User: The target is a DUF5615 domain-containing protein from Phnomibacter.

Target sequence: MTNSIAIVTDECVDYAITTTLRNAGFEVYAISEQNPAIKDKDVLAIAFAQQALLITEDKDFGELVIRLQLPNNGILLVKMMEAHSQIKAALVLQILQQYNTTLLKAFSVLDANKFRTRSTT

Starting minibinder: SSLEVIVAILRAIIEALIPILGNMIVQNAEEEEEDGYDEYSDDEGQAVLAILNELQDIKERLKERLRQ

In silico complex, binder last:
């Protein structure tokens, strides 16, 4: 896939992810830089307006998009509390490179054990 | 100087291993169950992550030994 997808990283996201993705050529809007301390619904609205994948470490976004079905362009939930920041960032980059635009229609979870994904449409 | 070469080769091997092992975690996505994304333990995945963390630590130590 040659098309680059737009990315929003949530405030709680390890900044190594933001920097690694930018170094690989992705356009990343980091909530920590632009809109610190905003609520999860507002973060989701920003990502939706930008037609961007939202990367977060906060499982509460699952409730917003799966149970409450709020508008979104896909979520990648990273649940790797014990991972070195550089490993976490490398795995996220590998996911973006392998799955690219399919992430925009999915709720996806990367945890210490494996990557899981579910279509939201 | 031959030590410097050997250490550089070791770092390069480790840097190549990291994405290979990472692919074991990400390559074959499993479908989430419809009613949850509950965390569960996978002994192989946990071992792969532990190895990845150790490789990253070794890579940083090798970088420090080459620094002047």
């Amino acid at each position: 896939m040659t098309n680059s997808i737009a990315i929003v990283t949530d405030e709680c996201v390890d900044y190594a992810i933001t920097t690694t993705l930018r170094n690989a050529g992705f356009e990343v809007y980091a909530i920590s830089e632009q809109n610190p301390a905003i609520k999860d619904k507002d973060v989701l609205a920003i990502a939706f307006a930008q037609q961007a994948l939202l990367i977060t470490e906060d499982k509460d976004f699952g409730e917003l998009v799966i149970r409450l079905q709020l508008p979104n362009n896909g979520i990648l939930l990273v649940k790797m509390m014990e991972a070195h920041s550089q490993i976490k960032a490398a795995l996220v980059l590998q996911i973006l490179q392998q799955y690219n635009t399919t992430l925009l229609k999915a709720f996806s979870v990367l945890d210490a054990n494996k990557f899981r994904t579910r279509s939201t449409t | 100087s031959s030590l410097e070469v050997i250490v550089a080769i070791l770092r390069a091997i480790i840097e190549a291993l990291i994405p290979i092992l990472g692919n074991m975690i990400v390559q074959n996505a499993e479908e989430e169950e419809e009613d949850g994304y509950d965390e569960y333990s996978d002994d192989e995945g946990q071992a792969v992550l532990a190895i990845l963390n150790e490789l990253q630590d070794i890579k940083e130590r090798l970088k420090e030994r080459l620094r002047q």

Advisor: All structures and outcomes here are computed by a prediction model, and real binding may differ.

User: What happens with binder substitutions glutamate 34 to lysine and asparagine 53 to serine? Glu34, in the first helix, grazes target Arg118. Asn53, in the second, rests against target His84 and hydrogen-bonds to its backbone and that of Glu82.

Advisor: Predicted affinity holds level, so the starting design remains the template for further substitutions. Lys34 finds no lasting partner, and Ser53 only brushes target His84 and Ile87. New contacts from the first helix to target Leu91 may offset the lost hydrogen bonds.

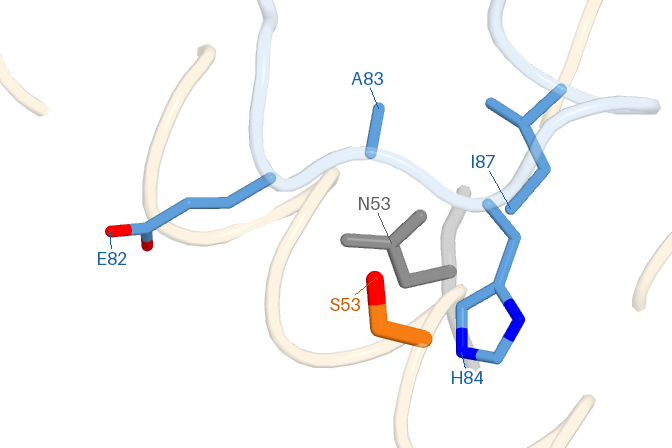
Asparagine 53 to serine near target Glu82, His84 and Ile87, with the old side chain gray, the new one orange and the target blue. The close-ups each come from a single predicted structure, whose polar contacts are dashed; only those that persist from model to model count as bonds in the text.

User: What about glutamine 27 to glutamate? This first-helix residue makes backbone hydrogen bonds with target Gln98 and Tyr99.

Advisor: The variant scores alongside the template, which stays. Glu27 keeps only a faint contact with target Gln98, suggesting those bonds contribute little.

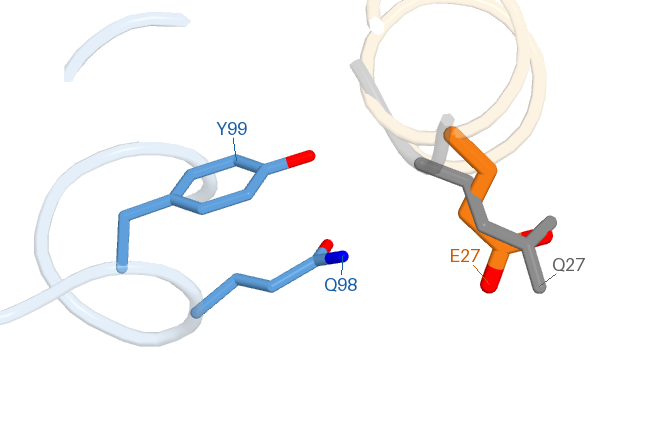
Glutamine 27 to glutamate beside target Gln98 and Tyr99.

User: And asparagine 53 to tryptophan, where the binder bonds to the backbone of target Glu82 and His84?

Advisor: That brings a large predicted loss, and the model cannot place the binder reliably. Since serine is tolerated, the likely problem is a bulky ring so close to the target's loop.

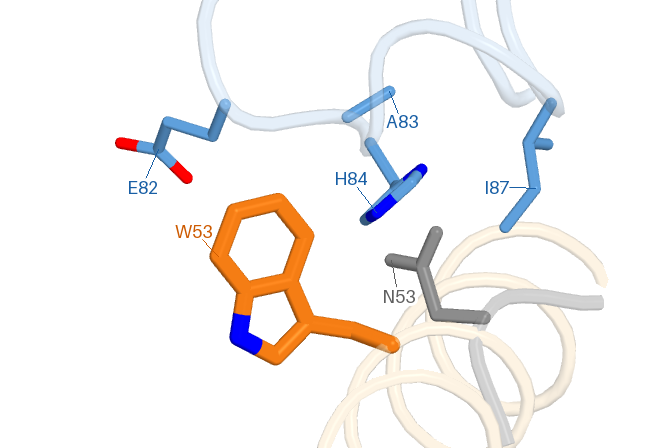
Asparagine 53 to tryptophan near target Glu82, Ala83 and His84.

User: How do leucine 52 to phenylalanine and glutamine 56 to threonine fare together? Both lie in the second helix against target Ile87, and Gln56 also meets target His84 and Gln86.

Advisor: The pair scores below the template, with no dependable pose. The ring may crowd target Ile87, or the shorter threonine may fail to reach its partners; this variant cannot separate the two.

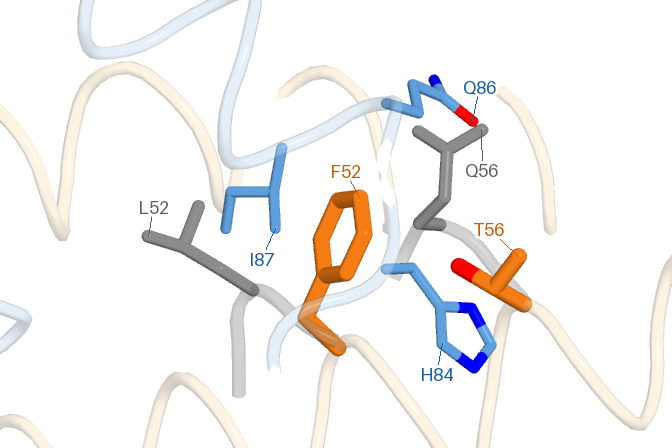
Leucine 52 to phenylalanine and glutamine 56 to threonine by target His84, Gln86 and Ile87.

User: In the first helix, what about glycine 22 to leucine with valine 26 to isoleucine? Gly22 skims target Leu91 and Gln94. Val26 touches target Ile95 and has a backbone hydrogen bond with Tyr99.

Advisor: Predicted affinity rises, and this becomes the template. The binder shifts, setting Leu22 against target Leu91, Gln94 and Ile95, and Ile26 against Tyr99. Covering more of this largely nonpolar surface probably outweighs the loss of several backbone hydrogen bonds, though neither substitution can be credited alone.

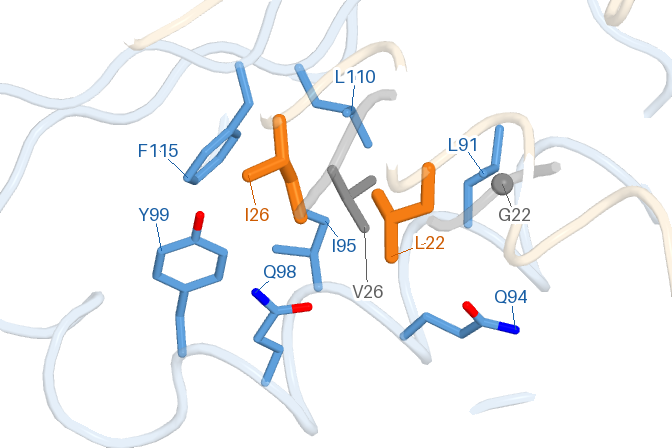
Glycine 22 to leucine and valine 26 to isoleucine among target Leu91, Gln94, Ile95 and Tyr99.

User: What does glutamate 33 to aspartate do? Glu33, in the first helix, has only a glancing contact with target Lys114.

Advisor: It gives a predicted loss. Asp33 has no persistent target contact, but so small a change hardly explains the result. Aspartate's weaker tendency to form helices may contribute.

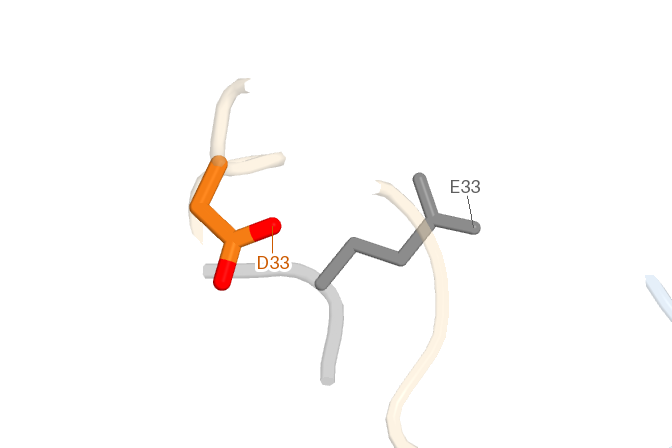
Glutamate 33 to aspartate, with the old binder overlaid on the new pose.

User: And leucine 21 to phenylalanine? Leu21 sits in the first helix against target Leu91.

Advisor: This scores above the template and replaces it. Phe21 keeps target Leu91 and reaches Met80 and Ala112 as well, while binder Ile25 gives up contacts with target Leu110 and Ala112. The larger ring seems to fill this hydrophobic patch more completely.

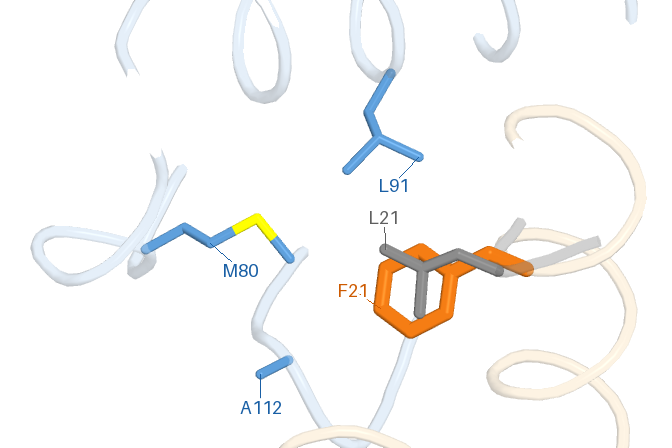
Leucine 21 to phenylalanine among target Met80, Leu91 and Ala112.

User: What about glutamate 39 to proline? Glu39 lies in the loop between the binder's helices, without a regular target partner.

Advisor: Predicted affinity falls sharply, and the binder's placement becomes uncertain. Proline restricts the backbone, so it may distort the loop that positions the two helices.

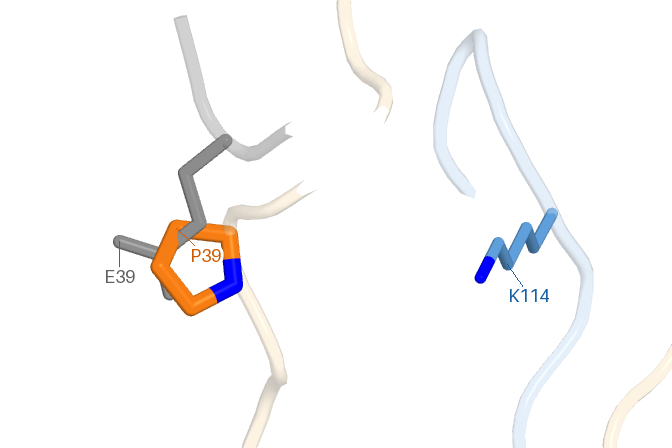
Glutamate 39 to proline near target Lys114.

User: How about glutamate 32 to serine? This first-helix glutamate lies against target Lys114 and forms a salt bridge with it.

Advisor: There is no real predicted change, and the template stands. Ser32 loses steady touch with the target, so the bridge appears dispensable, perhaps because water competes for such charges.

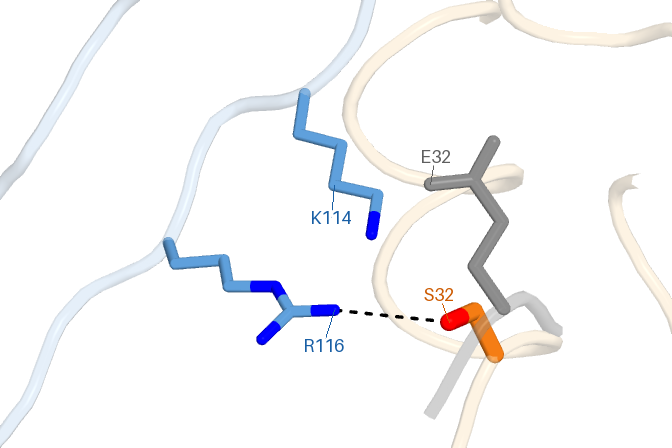
Glutamate 32 to serine near target Lys114 and Arg116.

User: And glycine 45 to leucine, in the second helix? Gly45 makes only slight contact with target Ala112 and Asn113.

Advisor: The result is a predicted gain, and it is carried forward. Leu45 leans on target Asn113, and binder Asn28 regains a hydrogen bond to that residue's backbone. Leucine plausibly fills a gap while stabilizing the helix better than glycine.

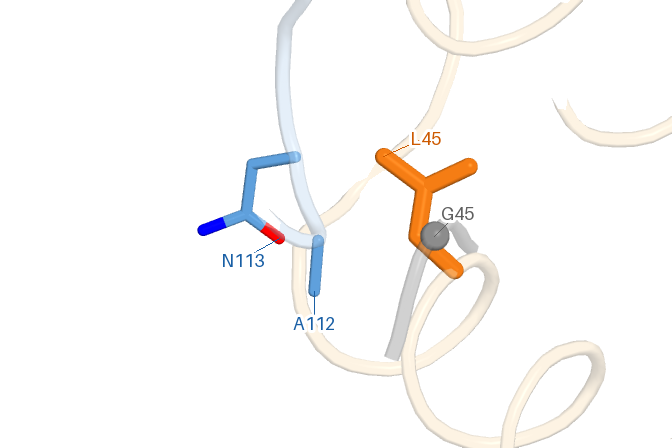
Glycine 45 to leucine beside target Ala112 and Asn113.

User: What happens with leucine 52 to tyrosine, where the second helix meets target Ile87?

Advisor: It scores far below the template, and no trustworthy pose emerges. Together with the earlier variant containing phenylalanine here, this suggests that the space suits leucine better than an aromatic ring.

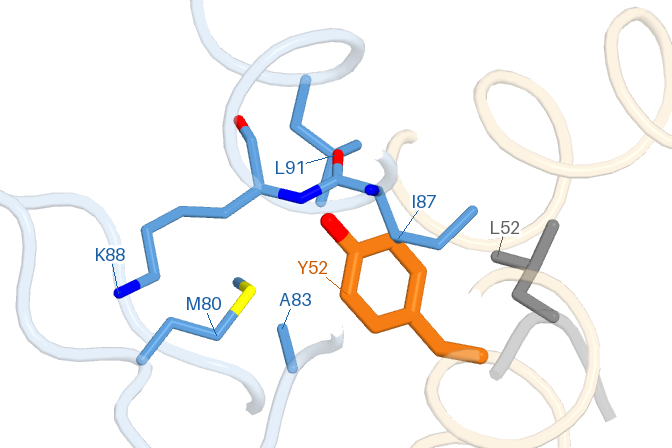
Leucine 52 to tyrosine, overlaid on the template's pose near target Met80, Ala83, Ile87 and Leu91.

User: What about alanine 29 to glycine with glutamate 31 to lysine? Both are in the first helix, where Ala29 touches target Lys114 and Glu31 has no stable target contact.

Advisor: Predicted affinity rises, making this the template. Gly29 just brushes target Lys114, Phe115 and Arg116, Lys31 remains free, and binder Asn28 now rests on target Lys114. The contacts offer no clear explanation. Glycine may let the chain settle against the target's strand, or lysine may ease repulsion in this acidic stretch of the binder.

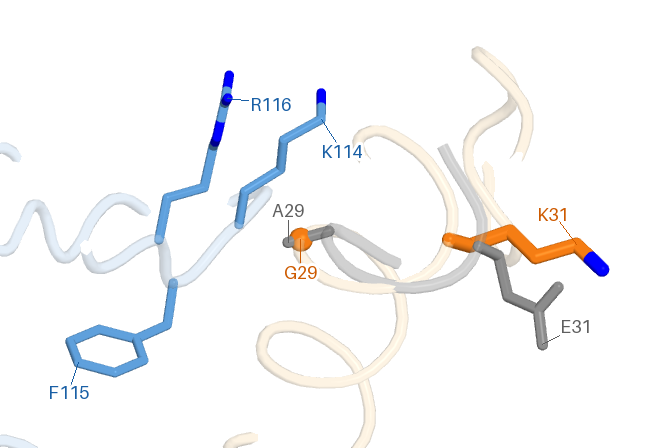
Alanine 29 to glycine and glutamate 31 to lysine near target Lys114, Phe115 and Arg116.

User: And isoleucine 18 to valine with proline 19 to serine? In the first helix, Ile18 contacts target Ile87, Ala90, Leu91 and Gln94, and Pro19 touches Gln94.

Advisor: They score about even with the template, which is retained. Val18 keeps only target Ala90 and Leu91, while Ser19 hydrogen-bonds to Gln94. The new bond may compensate for the reduced packing.

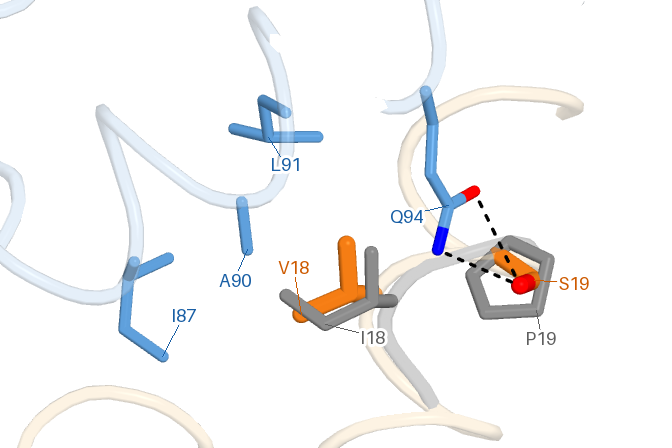
Isoleucine 18 to valine and proline 19 to serine by target Ile87, Ala90, Leu91 and Gln94.

User: What does glutamate 60 to aspartate do? Glu60, in the second helix, hydrogen-bonds to target His84.

Advisor: Predicted affinity is essentially unchanged, so the template stays. Asp60 makes the same bond, which suggests either length of acid can reach.

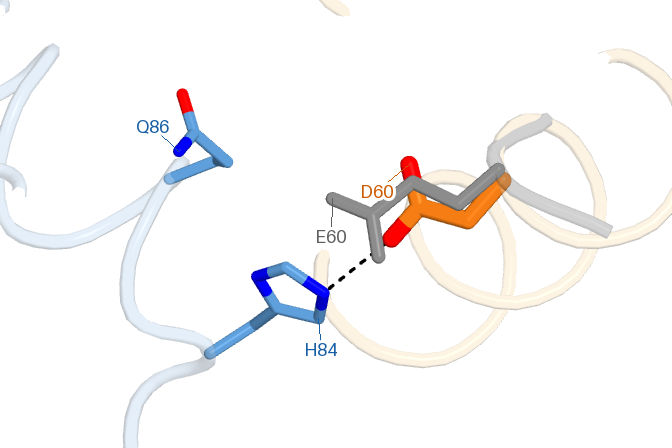
Glutamate 60 to aspartate near target His84 and Gln86.

User: How about lysine 31 to histidine with aspartate 42 to arginine? Lys31 has no fixed partner, and Asp42, in the second helix, hydrogen-bonds to target Asn113.

Advisor: Neither a gain nor a loss is predicted, and the pair is not kept. His31 also stays free, and Arg42 merely grazes target Asn113. Both positions appear tolerant, even of a charge reversal at 42.

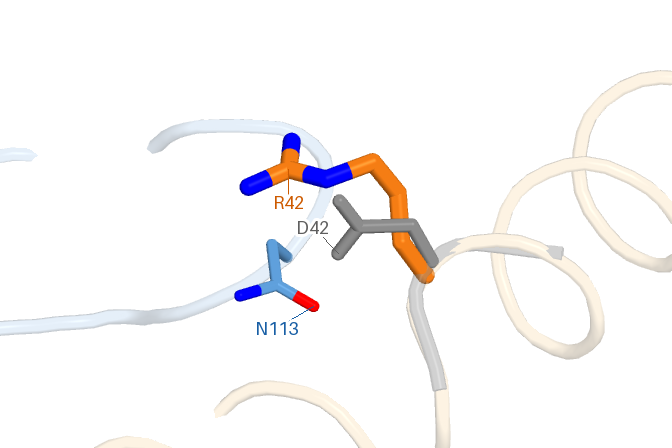
Aspartate 42 to arginine beside target Asn113.

User: And leucine 22 to glutamate? Leu22 nestles against target Leu91, Gln94 and Ile95.

Advisor: The predicted loss is large, leaving no credible binding pose. Glutamate would bury a charge against nonpolar side chains, which is probably much costlier than the gap left by the original glycine.

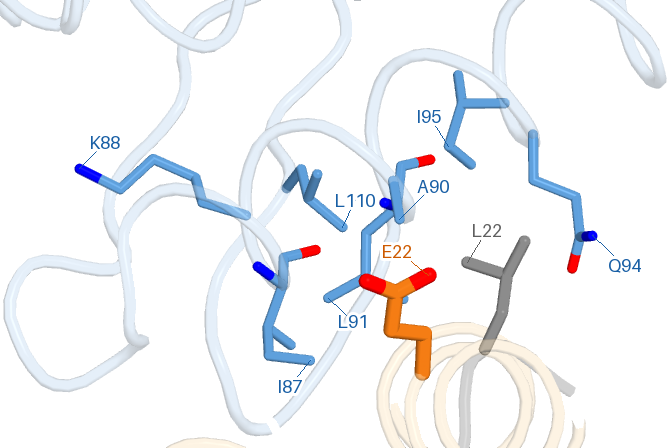
Leucine 22 to glutamate, overlaid on the template's pose near target Leu91, Gln94 and Ile95.

User: What about glutamate 39 to arginine, at the loop position with no regular target contact?

Advisor: This scores level with the template, which remains. Arg39 finds no partner either. That supports the inference that proline's effect here comes from backbone shape rather than from losing the acid.

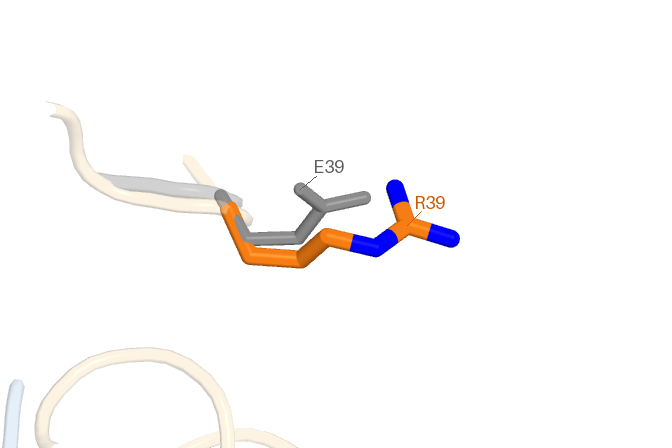
Glutamate 39 to arginine in the binder's loop.

User: And glutamate 32 to glutamine with aspartate 42 to asparagine? Glu32 now forms salt bridges with target Lys114 and Arg116, and Asp42 hydrogen-bonds to target Asn113.

Advisor: Predicted affinity hardly moves, so the template is unchanged. Gln32 still lies against target Lys114 without the bridges, and Asn42 keeps the bond to Asn113. Neither negative charge seems necessary.

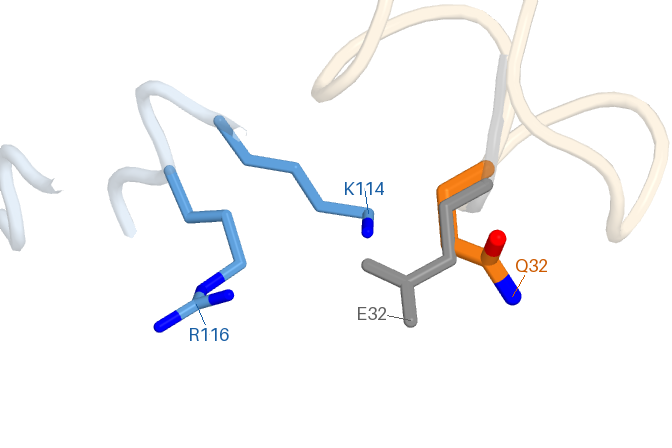
Glutamate 32 to glutamine near target Lys114 and Arg116.

User: Which design is best overall?

Advisor: It is the template carrying Phe21, Leu22, Ile26, Gly29, Lys31 and Leu45. It scores far above the start, and its interface is predicted with confidence.

Final sequence: SSLEVIVAILRAIIEALIPIFLNMIIQNGEKEEEDGYDEYSDDELQAVLAILNELQDIKERLKERLRQ

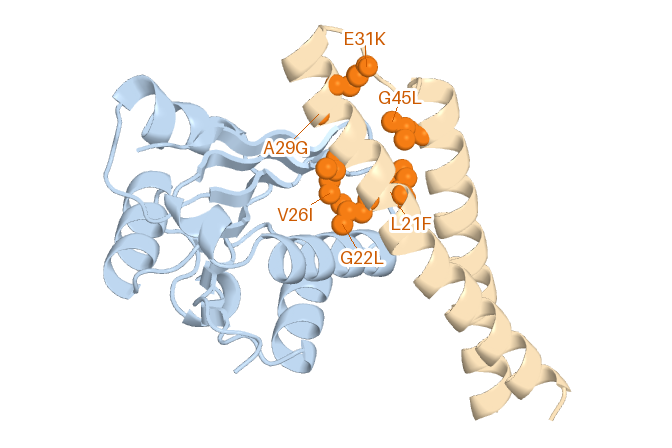
The whole final complex, with the target pale blue, the binder pale orange and side chains that differ from the start as orange spheres.

User: What does this target want from a binder?

Advisor: The predictions favor hydrophobic coverage of the target helix running from Ile87 through Leu91 and Ile95 to Tyr99. The binder's first helix supplies most of it, with a branched nonpolar residue at 18, an aromatic ring at 21, leucine at 22 and isoleucine at 26. Binder Ile25 and Asn28 add hydrogen bonds to the backbone of target Phe115 and Asn113, respectively.

On the second helix, the predictions favor leucine at 45 against target Asn113 and leucine at 52 against Ile87. A compact polar residue suits 53, beside the target's Glu82 to His84 loop, with binder Leu49 and Gln56 making contacts on either side. Charge seems to matter little at binder positions 32, 39 and 42.

The predictions argue against a buried acid at binder position 22, aromatic rings at 52, tryptophan at 53, proline at 39 and aspartate at 33.